# A helical minibinder on the surface of a riboflavin pathway enzyme

The surface this binder covered was made mostly of loops, with a few strand residues and the end of a helix among them. It offered acidic side chains, a pair of tyrosines and some nonpolar patches. It belonged to the target, 3,4-dihydroxy-2-butanone 4-phosphate synthase from Schizosaccharomyces pombe.

Target sequence: MLASIEEAVNDFRDGKFLIVLDDETRENEGDLIIAGCKVTTEQMAFLVRHSSGYVCVPMTGERLDSLEIPMMVDNNEDRMRTAYAVTLDYANGTTTGISAHDRALTTRQLANPEVTSPREFNRPGHIVPLRARDGGVLERDGHTEAAVDLCKLAGLPPVGAICELVREEDGLMSRFDDCISFGKKWGIKVITIESLKSYIKGRM

Starting design, an 81-residue minibinder: GEEELREAFRQMLREQYRRDHPGEELTEEEVEAMLDIFMAYARGDEARTGELAREFWAEYPELKEEAKQVVAMVRHWLRQR

This is the structural model for those sequences.
């Protein structure tokens, strides 16, 4: 059963995961999404265990620019594609950068407004920043924008952590029914990008 | 072509594994098995991708996370293009 956006935002603000489903005609995937400022080592371990393990960190362009994080590909013409930035690890307190501890720390420090110096991050690393469109899900209906919009609705720094759910049995992308079952099993609320868009439009 | 793509991803996979696991190397067999999954996914062959992933997990259970990451890497890399 899908949750209301209001209920989902309350969970998100408390640092709980959400499952966010996109449109069948887009990626047809469900991502685990959590606020970047809230993610613990244990939550990062959970994320990696049940997902593809390719952990991305959506954030505002303003945040990327302030930390001098360049895009992997300099292609402005295709604004509808996922906007991958150069990977990073937080420099202080990490080892290789790949552990749940290190990736959680890197993510939290990307979300930490007190962290302002580009030199606090090593490049390349193991966290993949993503540039969210300024207009959010209303401009682009992707998980990148959904994560940042959820942070904003929750009153949290606009940096999230996402990774696509995969099926335990074969590693293929989880679909609608898989995501509903996963949410029921773990007590994680499920929403859609379409519902989020409608919610945001209703508040305009 | 496909052979050039496979070689590019072989190099990326080995480099990433060395960064993640200093002083360790994937065997040639492990690398080729992961690339088979990647190439099946890149062709859009979900049934074959799932079949290869299940076989890989059974044979190399300690590399399950890397196998999942190969599929994710391909997906994300293709979406940049």
């Amino acid at each position: 059963m899908l949750a209301s956006i209001e209920e989902a935002v309350n969970d998100f603000r408390d640092g709980k995961f959400l499952i966010v489903l996109d449109d069948e005609t887009r990626e047809n995937e469900g991502d685990l999404i959590i606020a970047g400022c809230k993610v613990t080592t244990e939550q990062m371990a959970f994320l990696v265990r049940h997902s593809s393990g390719y952990v991305c960190v959506p954030m505002t362009g303003e945040r990327l620019d302030s930390l001098e994080i360049p895009m992997m590909v300099d292609n402005n013409e295709d604004r509808m594609r996922t906007a991958y930035a150069v990977t990073l690890d937080y420099a202080n307190g990490t080892t290789t950068g790949i552990s749940a501890h290190d990736r959680a720390l890197t993510t939290r420090q990307l979300a930490n407004p007190e962290v302002t110096s580009p030199r606090e991050f090593n490049r390349p690393g193991h966290i993949v920043p993503l540039r969210a469109r300024d207009g959010g899900v209303l401009e682009r209906d992707g998980h990148t924008e959904a994560a940042v919009d959820l942070c904003k609705l929750a009153g949290l720094p606009p940096v999230g952590a996402i990774c696509e759910l995969v099926r335990e049995e074969d590693g293929l992308m989880s679909r609608f029914d898989d995501c509903i079952s996963f949410g029921k099993k773990w007590g994680i609320k499920v929403i859609t990008i379409e519902s989020l868009k409608s919610y945001i439009k209703g508040r305009m | 072509g496909e052979e050039e793509l496979r070689e590019a991803f072989r190099q990326m996979l080995r480099e990433q594994y060395r960064r993640d696991h200093p002083g360790e190397e994937l065997t040639e067999e492990e690398v080729e098995a992961m690339l088979d999954i990647f190439m099946a996914y890149a062709r859009g062959d979900e049934a074959r991708t799932g079949e290869l992933a299940r076989e890989f997990w059974a044979e190399y259970p300690e590399l399950k996370e890397e196998a999942k990451q190969v599929v994710a890497m391909v997906r994300h890399w293709l979406r940049q293009r």

All structures and changes in binding described here came from computation, and none was measured. A script chose the substitutions, and each design was made from the best design so far and ranked against it.

## The binder's first and fourth helices

Combining E4->A in helix 1 with A67->G in helix 4 gave a poorer predicted binder, so the start stayed in place. Neither design could be positioned reliably on the target, leaving no contacts to compare. Glycine tends to destabilize helices, but its effect was not isolated here.

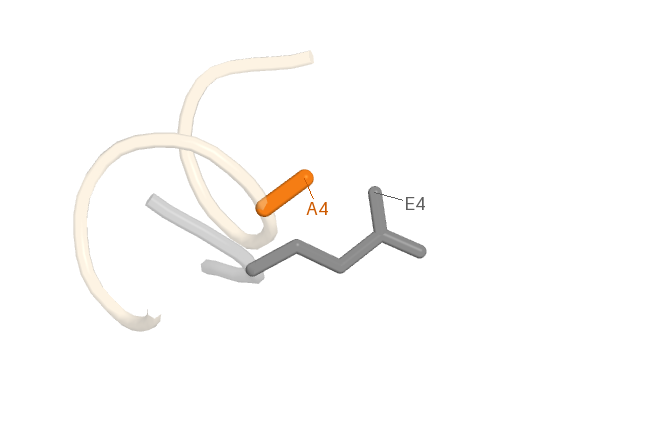
The binder's E4->A, with the old side chain gray and the new one orange; target residues, blue in these close-ups, are too distant to appear. Here and below, any dashes link polar atoms that lie close in one sampled model; some don't hold up in repeat predictions, and the text doesn't count them.

D20->W, in helix 1, left predicted binding about the same and was not kept. A small acid became a large aromatic residue, yet the binder's placement remained uncertain.

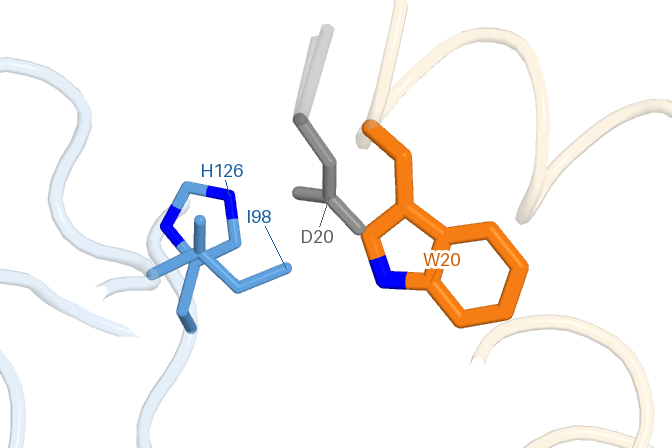
The binder's D20->W beside target residues I98 and H126.

With A72->G and R79->K, both in helix 4, the design was a slightly better predicted binder, and both were carried forward. It now had a well-defined position on the target. The binder's G72 grazed target S52 and Y54, while its positively charged K79 formed salt bridges with target E27 and E29. Extra room at 72 or charge pairing at 79 may have helped, but the two could not be separated.

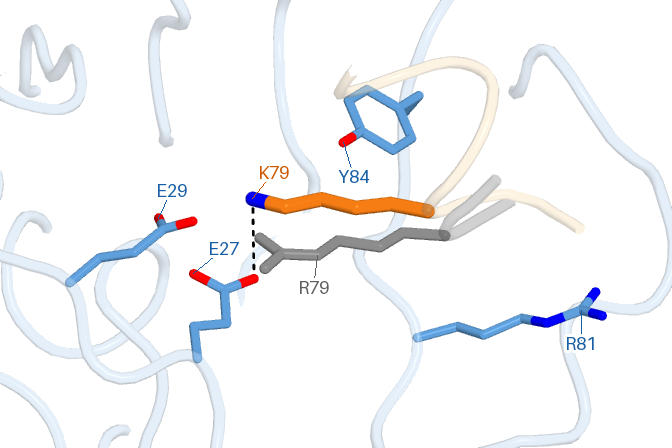
The binder's R79->K with target residues E27, E29, R81 and Y84.

H76->S, also in helix 4, made a poorer predicted binder and was dropped. The histidine had rested against target Y54 and Y84 and hydrogen-bonded to target Y84 and E164. With serine, the binder no longer had a reliable placement. Serine can form hydrogen bonds too, but it probably lacked the reach and ring surface to serve these partners.

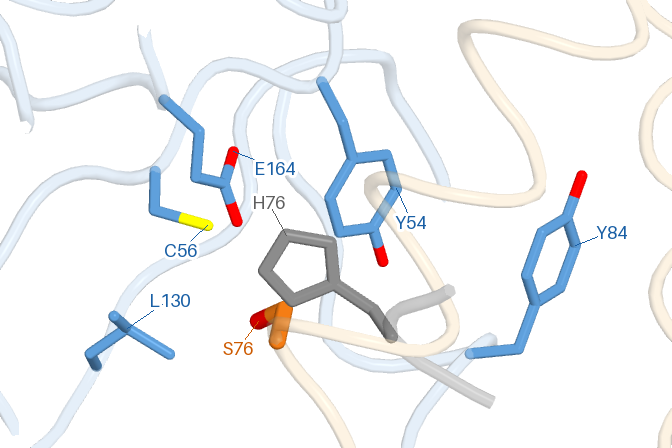
The binder's H76->S among target residues Y54, C56, Y84, L130 and E164.

Back in helix 1, D20->F produced a poorer predicted binder and was set aside. The aspartate had lain against target I98 and hydrogen-bonded to target H126, and the placement became uncertain without it. Phenylalanine's side chain cannot make that bond, which may have mattered in this design.

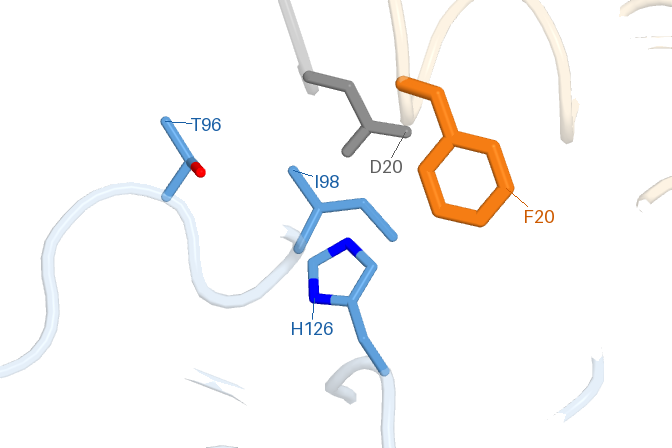
The binder's D20->F near target residues T96, I98 and H126.

## Along helix 4 and out to the target's I98

The design carrying Q69->L in helix 4 was a better predicted binder and became the best design so far. The main chain at this position hydrogen-bonded to the main chain of target S52 both before and after. Leucine also settled against target G53 and Y54, which suggests that a nonpolar side chain made better use of the neighboring tyrosine than glutamine had.

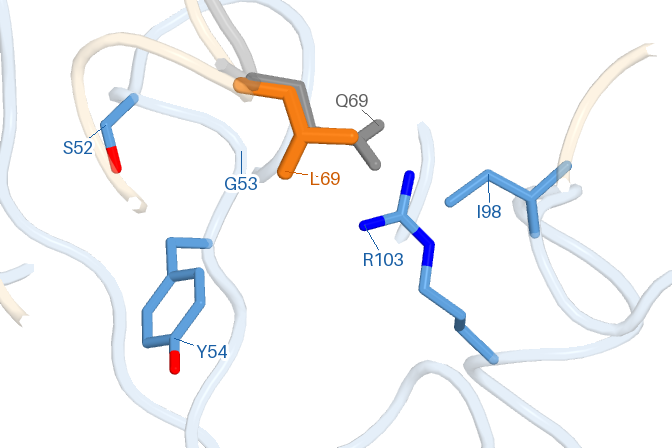
The binder's Q69->L with target residues S52, G53, Y54, I98 and R103.

Farther along the helix, R75->N yielded a better predicted binder and was kept. Arginine had formed salt bridges with target E29 and E164 and leaned on E164 and M173. Asparagine hydrogen-bonded to E29 and stayed against M173. A compact polar group may have fitted more easily here, although the contacts alone did not explain why giving up salt bridges helped.

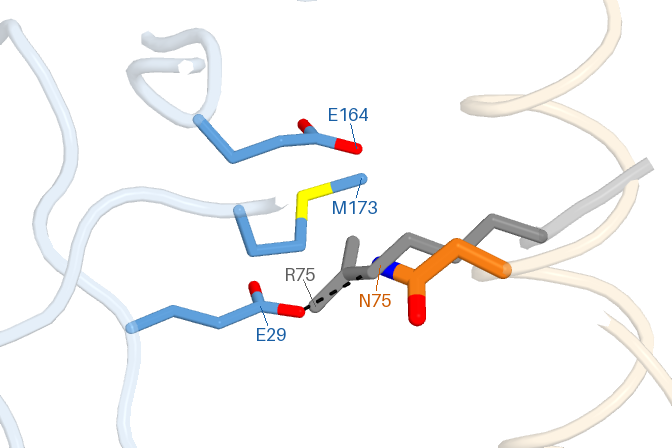
The binder's R75->N beside target residues E29, E164 and M173.

E65->M, earlier in helix 4, made neither a better nor a poorer predicted binder, so E65 stayed. Glutamate had only brushed target V48, and methionine brushed V48 and S52. Elsewhere, binder W57 met target E168 and binder H76 pressed against target E164, while binder Q80 lost a backbone hydrogen bond to target R81. Position 65 seemed too peripheral to matter much.

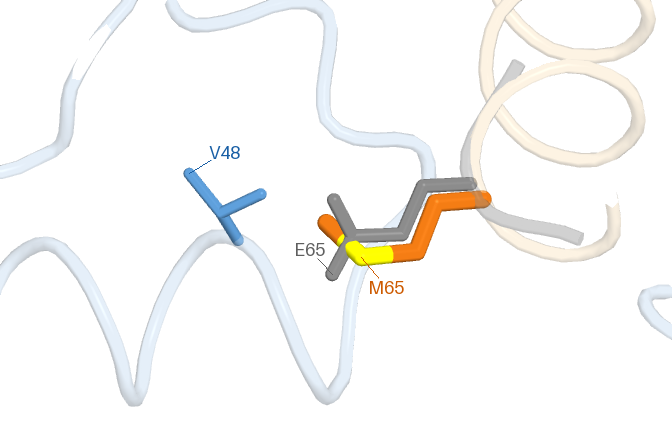
The binder's E65->M next to target residue V48.

Pairing D20->F in helix 1 with K64->R in helix 4 resulted in a poorer predicted binder, and neither was retained. D20 had by now contacted only target I98, and phenylalanine added H126. At 64, a salt bridge with target E168 gave way to a hydrogen bond to that residue's backbone. Despite some new packing elsewhere, binder N75 lost its bond to target E29, and binder K79 lost its hold on target E27. These polar losses may have outweighed the gains, though neither substitution could be blamed alone.

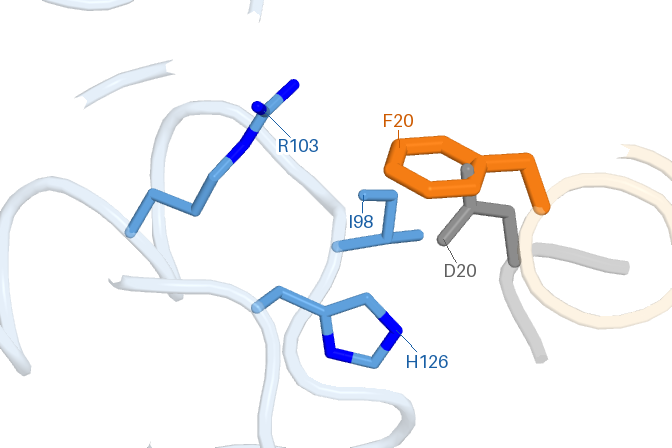
The binder's D20->F with target residues I98, R103 and H126.

## The target loop around D170 and L172

G50->R, in helix 3, gave a poorer predicted binder and was discarded. Glycine had made only glancing contact with target D170 and L172. Arginine formed a salt bridge with D170 but also brought its positive charge close to target R167. Salt bridges from binder E46 to target R175 and from binder K64 to target E168 disappeared, so the new pairing apparently came at a cost.

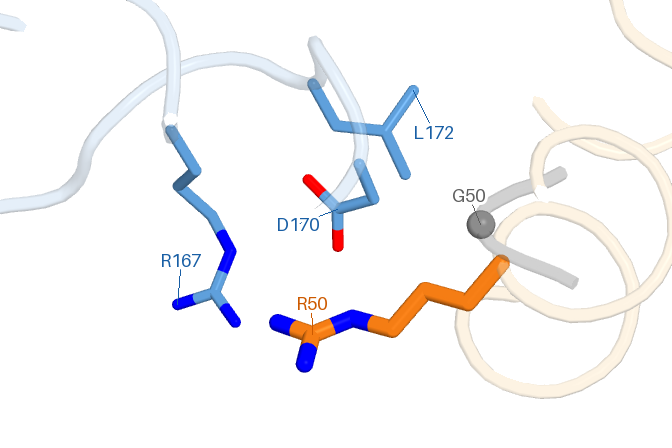
The binder's G50->R near target residues R167, D170 and L172.

With V71->L in helix 4, the design was a far better predicted binder and took over as the best design so far. Valine had skimmed target M173, whereas leucine skimmed target G171, and binder Q80 gained packing against target R81. Such modest contact changes did not explain so large an effect. Leucine favors helices more than valine does, so a steadier helix 4 is one possible reason.

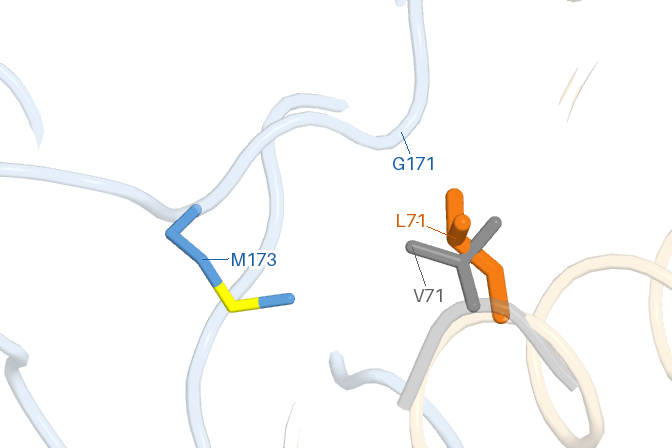
The binder's V71->L with target residues G171 and M173.

In helix 3, G50->V made a poorer predicted binder, and the glycine stayed. Where glycine had just reached target D170, valine sat against both D170 and L172. However, binder E46 switched its salt bridge from target R175 to R167, binder A53 left D170, and binder N75 lost its bond to target E29. The added bulk probably shifted how the helices met this loop.

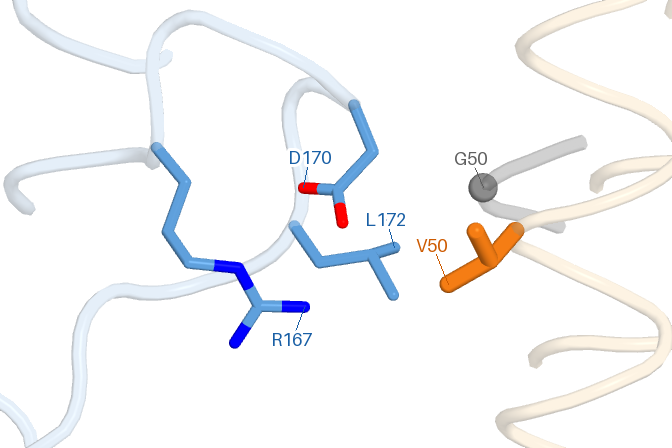
The binder's G50->V beside target residues R167, D170 and L172.

G50->R, tried now with L71 present, again produced a poorer predicted binder and was not kept. Arginine lay against target D170 and L172 and paired with D170, but it still approached the like charge of target R167. Binder Y41 also lost contact with L172. Since neutral valine had fared poorly too, limited room was a likelier common cause than repulsion alone.

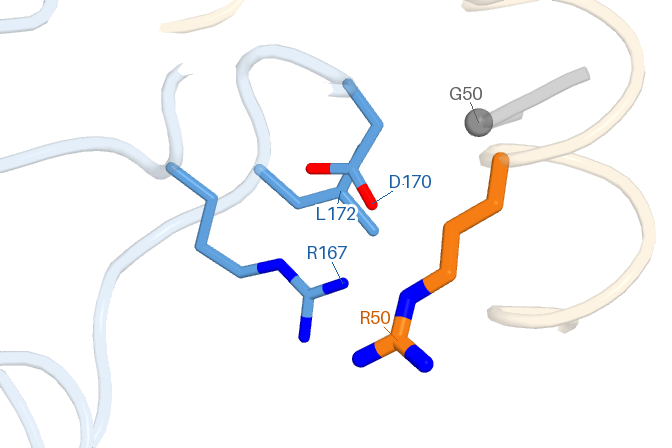
The binder's G50->R among target residues R167, D170 and L172.

## The target's Y54, Y84 and their surroundings

Near the end of helix 4, Q80->R led to a poorer predicted binder, so Q80 remained. Glutamine had nestled against target R81 and Y84, with a backbone hydrogen bond to R81 and a hydrogen bond to the main chain of target T82. Arginine kept the Y84 contact and the bond to R81 but lost the rest. Its neighbors in the binder gained backbone bonds to target R81, yet the shorter, neutral amide seemed to suit this loop better.

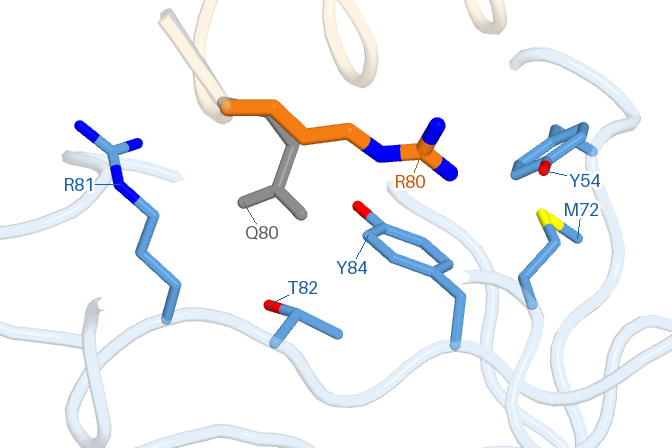
The binder's Q80->R with target residues Y54, M72, R81, T82 and Y84.

When N75->R accompanied Q80->R, the design was about as good a predicted binder as the best design so far, and it was not adopted. Binder R75 traded the hydrogen bond to target E29 for a salt bridge with target E164, staying against M173. Binder R80 retained only target Y84, and binder K79 lost target E27. Each arginine had been unfavorable in a separate comparison, so their effects evidently depended on context, in a way the contacts did not explain.

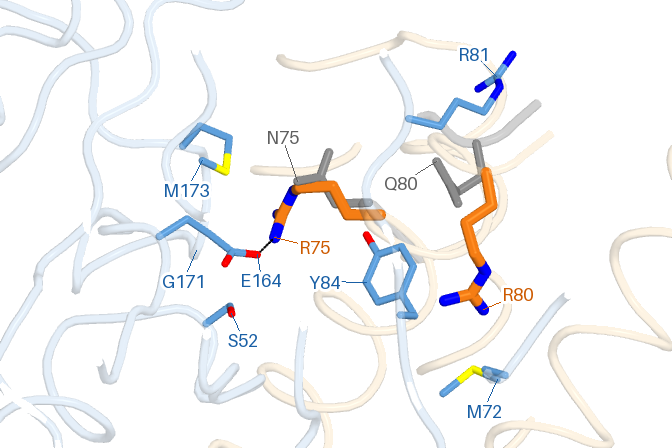
The binder's Q80->R and N75->R with target residues including R81, Y84, E164 and M173.

K68->N together with H76->M, both in helix 4, made a far poorer predicted binder, and the pair was dropped. Lysine had hydrogen-bonded to the backbone of target R49 and S51, while histidine had linked target Y54, Y84 and E164. Afterward, the binder could not be placed with confidence. Asparagine is shorter than lysine and methionine lacks histidine's polar ring, so either could have contributed.

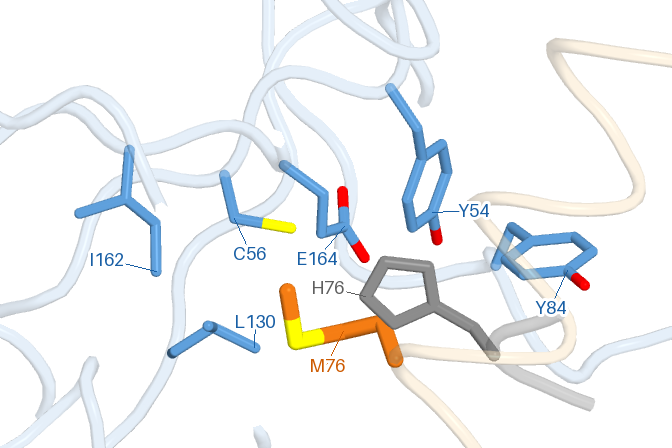
The binder's H76->M among target residues Y54, C56, Y84, L130, I162 and E164.

H76->Y on its own gave a far poorer predicted binder and was rejected. Tyrosine still touched target Y54 and reached target M72 and L130, but the hydrogen bonds to Y84 and E164 were gone. Binder F9 and M12 now met target M80, while binder Y41 and A53 left target L172 and D170. Changes this widespread suggest that the larger ring pushed the binder into a different seating.

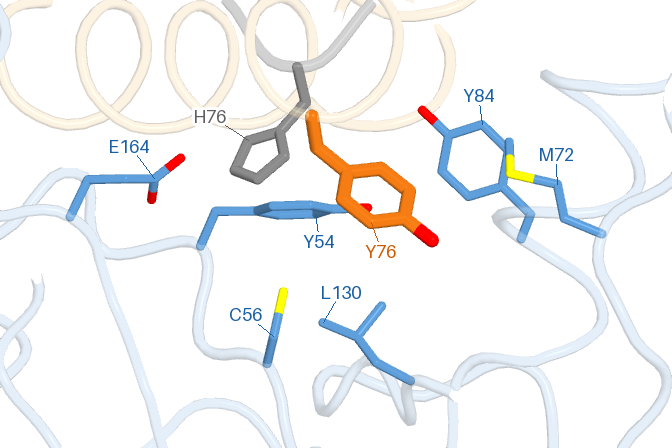
The binder's H76->Y with target residues Y54, C56, M72, Y84, L130 and E164.

The helix 1 substitution D20->T yielded a poorer predicted binder, leaving aspartate in place. Both side chains rested on target I98, so the local contacts offered no explanation. Farther away, binder Q80 lost its packing against target R81 and binder R54 approached the like charge of target R167, either of which might have played a part.

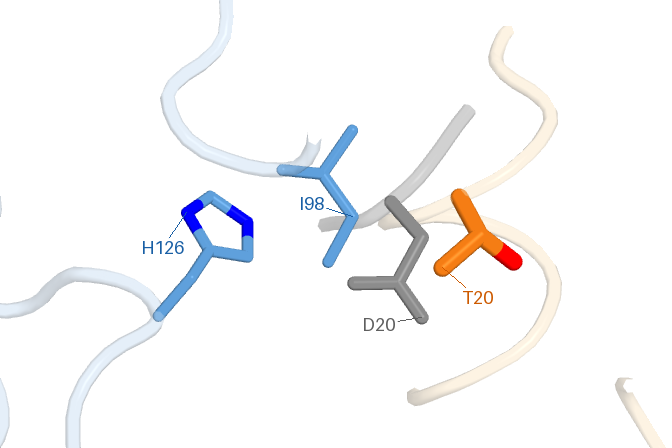
The binder's D20->T beside target residues I98 and H126.

The design with T49->I in helix 3 and G72->Y in helix 4 was a far poorer predicted binder and was not carried forward. Threonine had lain against target L172, and glycine had lightly touched target S52 and E164. The new design had no dependable placement. A tyrosine could plausibly crowd the space where helix 4 approached the target, but neither substitution was tested alone.

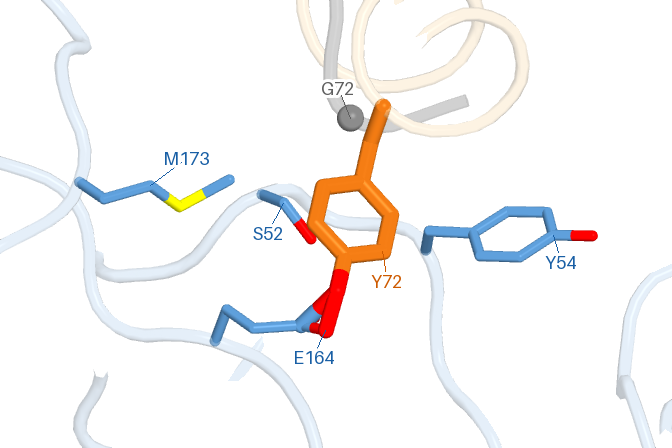
The binder's G72->Y near target residues S52, Y54, E164 and M173.

## The whole interface

The best design overall carried Q69->L, V71->L, A72->G, R75->N and R79->K, all in helix 4. It was a far better predicted binder than the start, and its interface was modelled with confidence.

Final sequence: GEEELREAFRQMLREQYRRDHPGEELTEEEVEAMLDIFMAYARGDEARTGELAREFWAEYPELKEEAKLVLGMVNHWLKQR

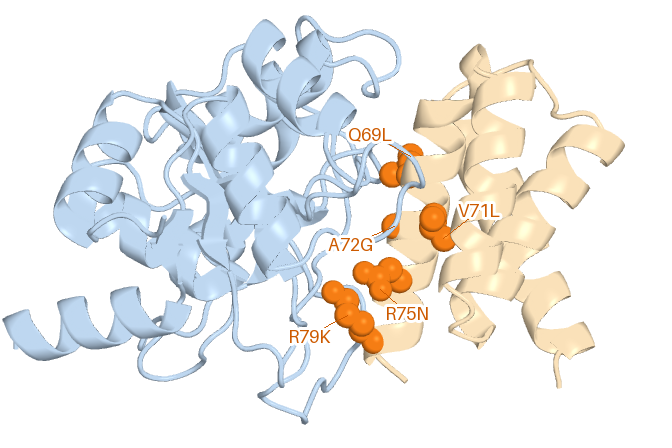
The whole final complex, with the target pale blue, the binder pale orange and the side chains that differ from the start as orange spheres.

The predictions favored an interface carried by the binder's helix 4. At its center was histidine at 76, whose ring both fitted against target Y54 and Y84 and hydrogen-bonded to Y84 and E164. Nonpolar L69 and M73 on the binder also covered Y54, and leucine at 71 gave the largest predicted gain despite little direct contact. Glycine at 72 and lysine at 79 were favored as a pair, with the lysine facing target E27 and E29.

Polar binder residues completed this face: K64 paired with target E168, K68 reached the backbone of target R49 and S51, and Q80 fitted the loop at target R81 and T82. Asparagine at 75 was favored opposite target E29, though its advantage over arginine depended on context. Beyond helix 4, binder Y41 and T49 met target L172, binder A53 and W57 met target D170, and binder E46 paired with target R175. Beside target I98, no tested replacement improved on binder D20.

The predictions argued against serine or tyrosine at binder position 76, added bulk at 50, phenylalanine or threonine at 20, and a lone change to arginine at 80. They generally favored preserving this network of hydrogen bonds and salt bridges over gaining a local contact at its expense.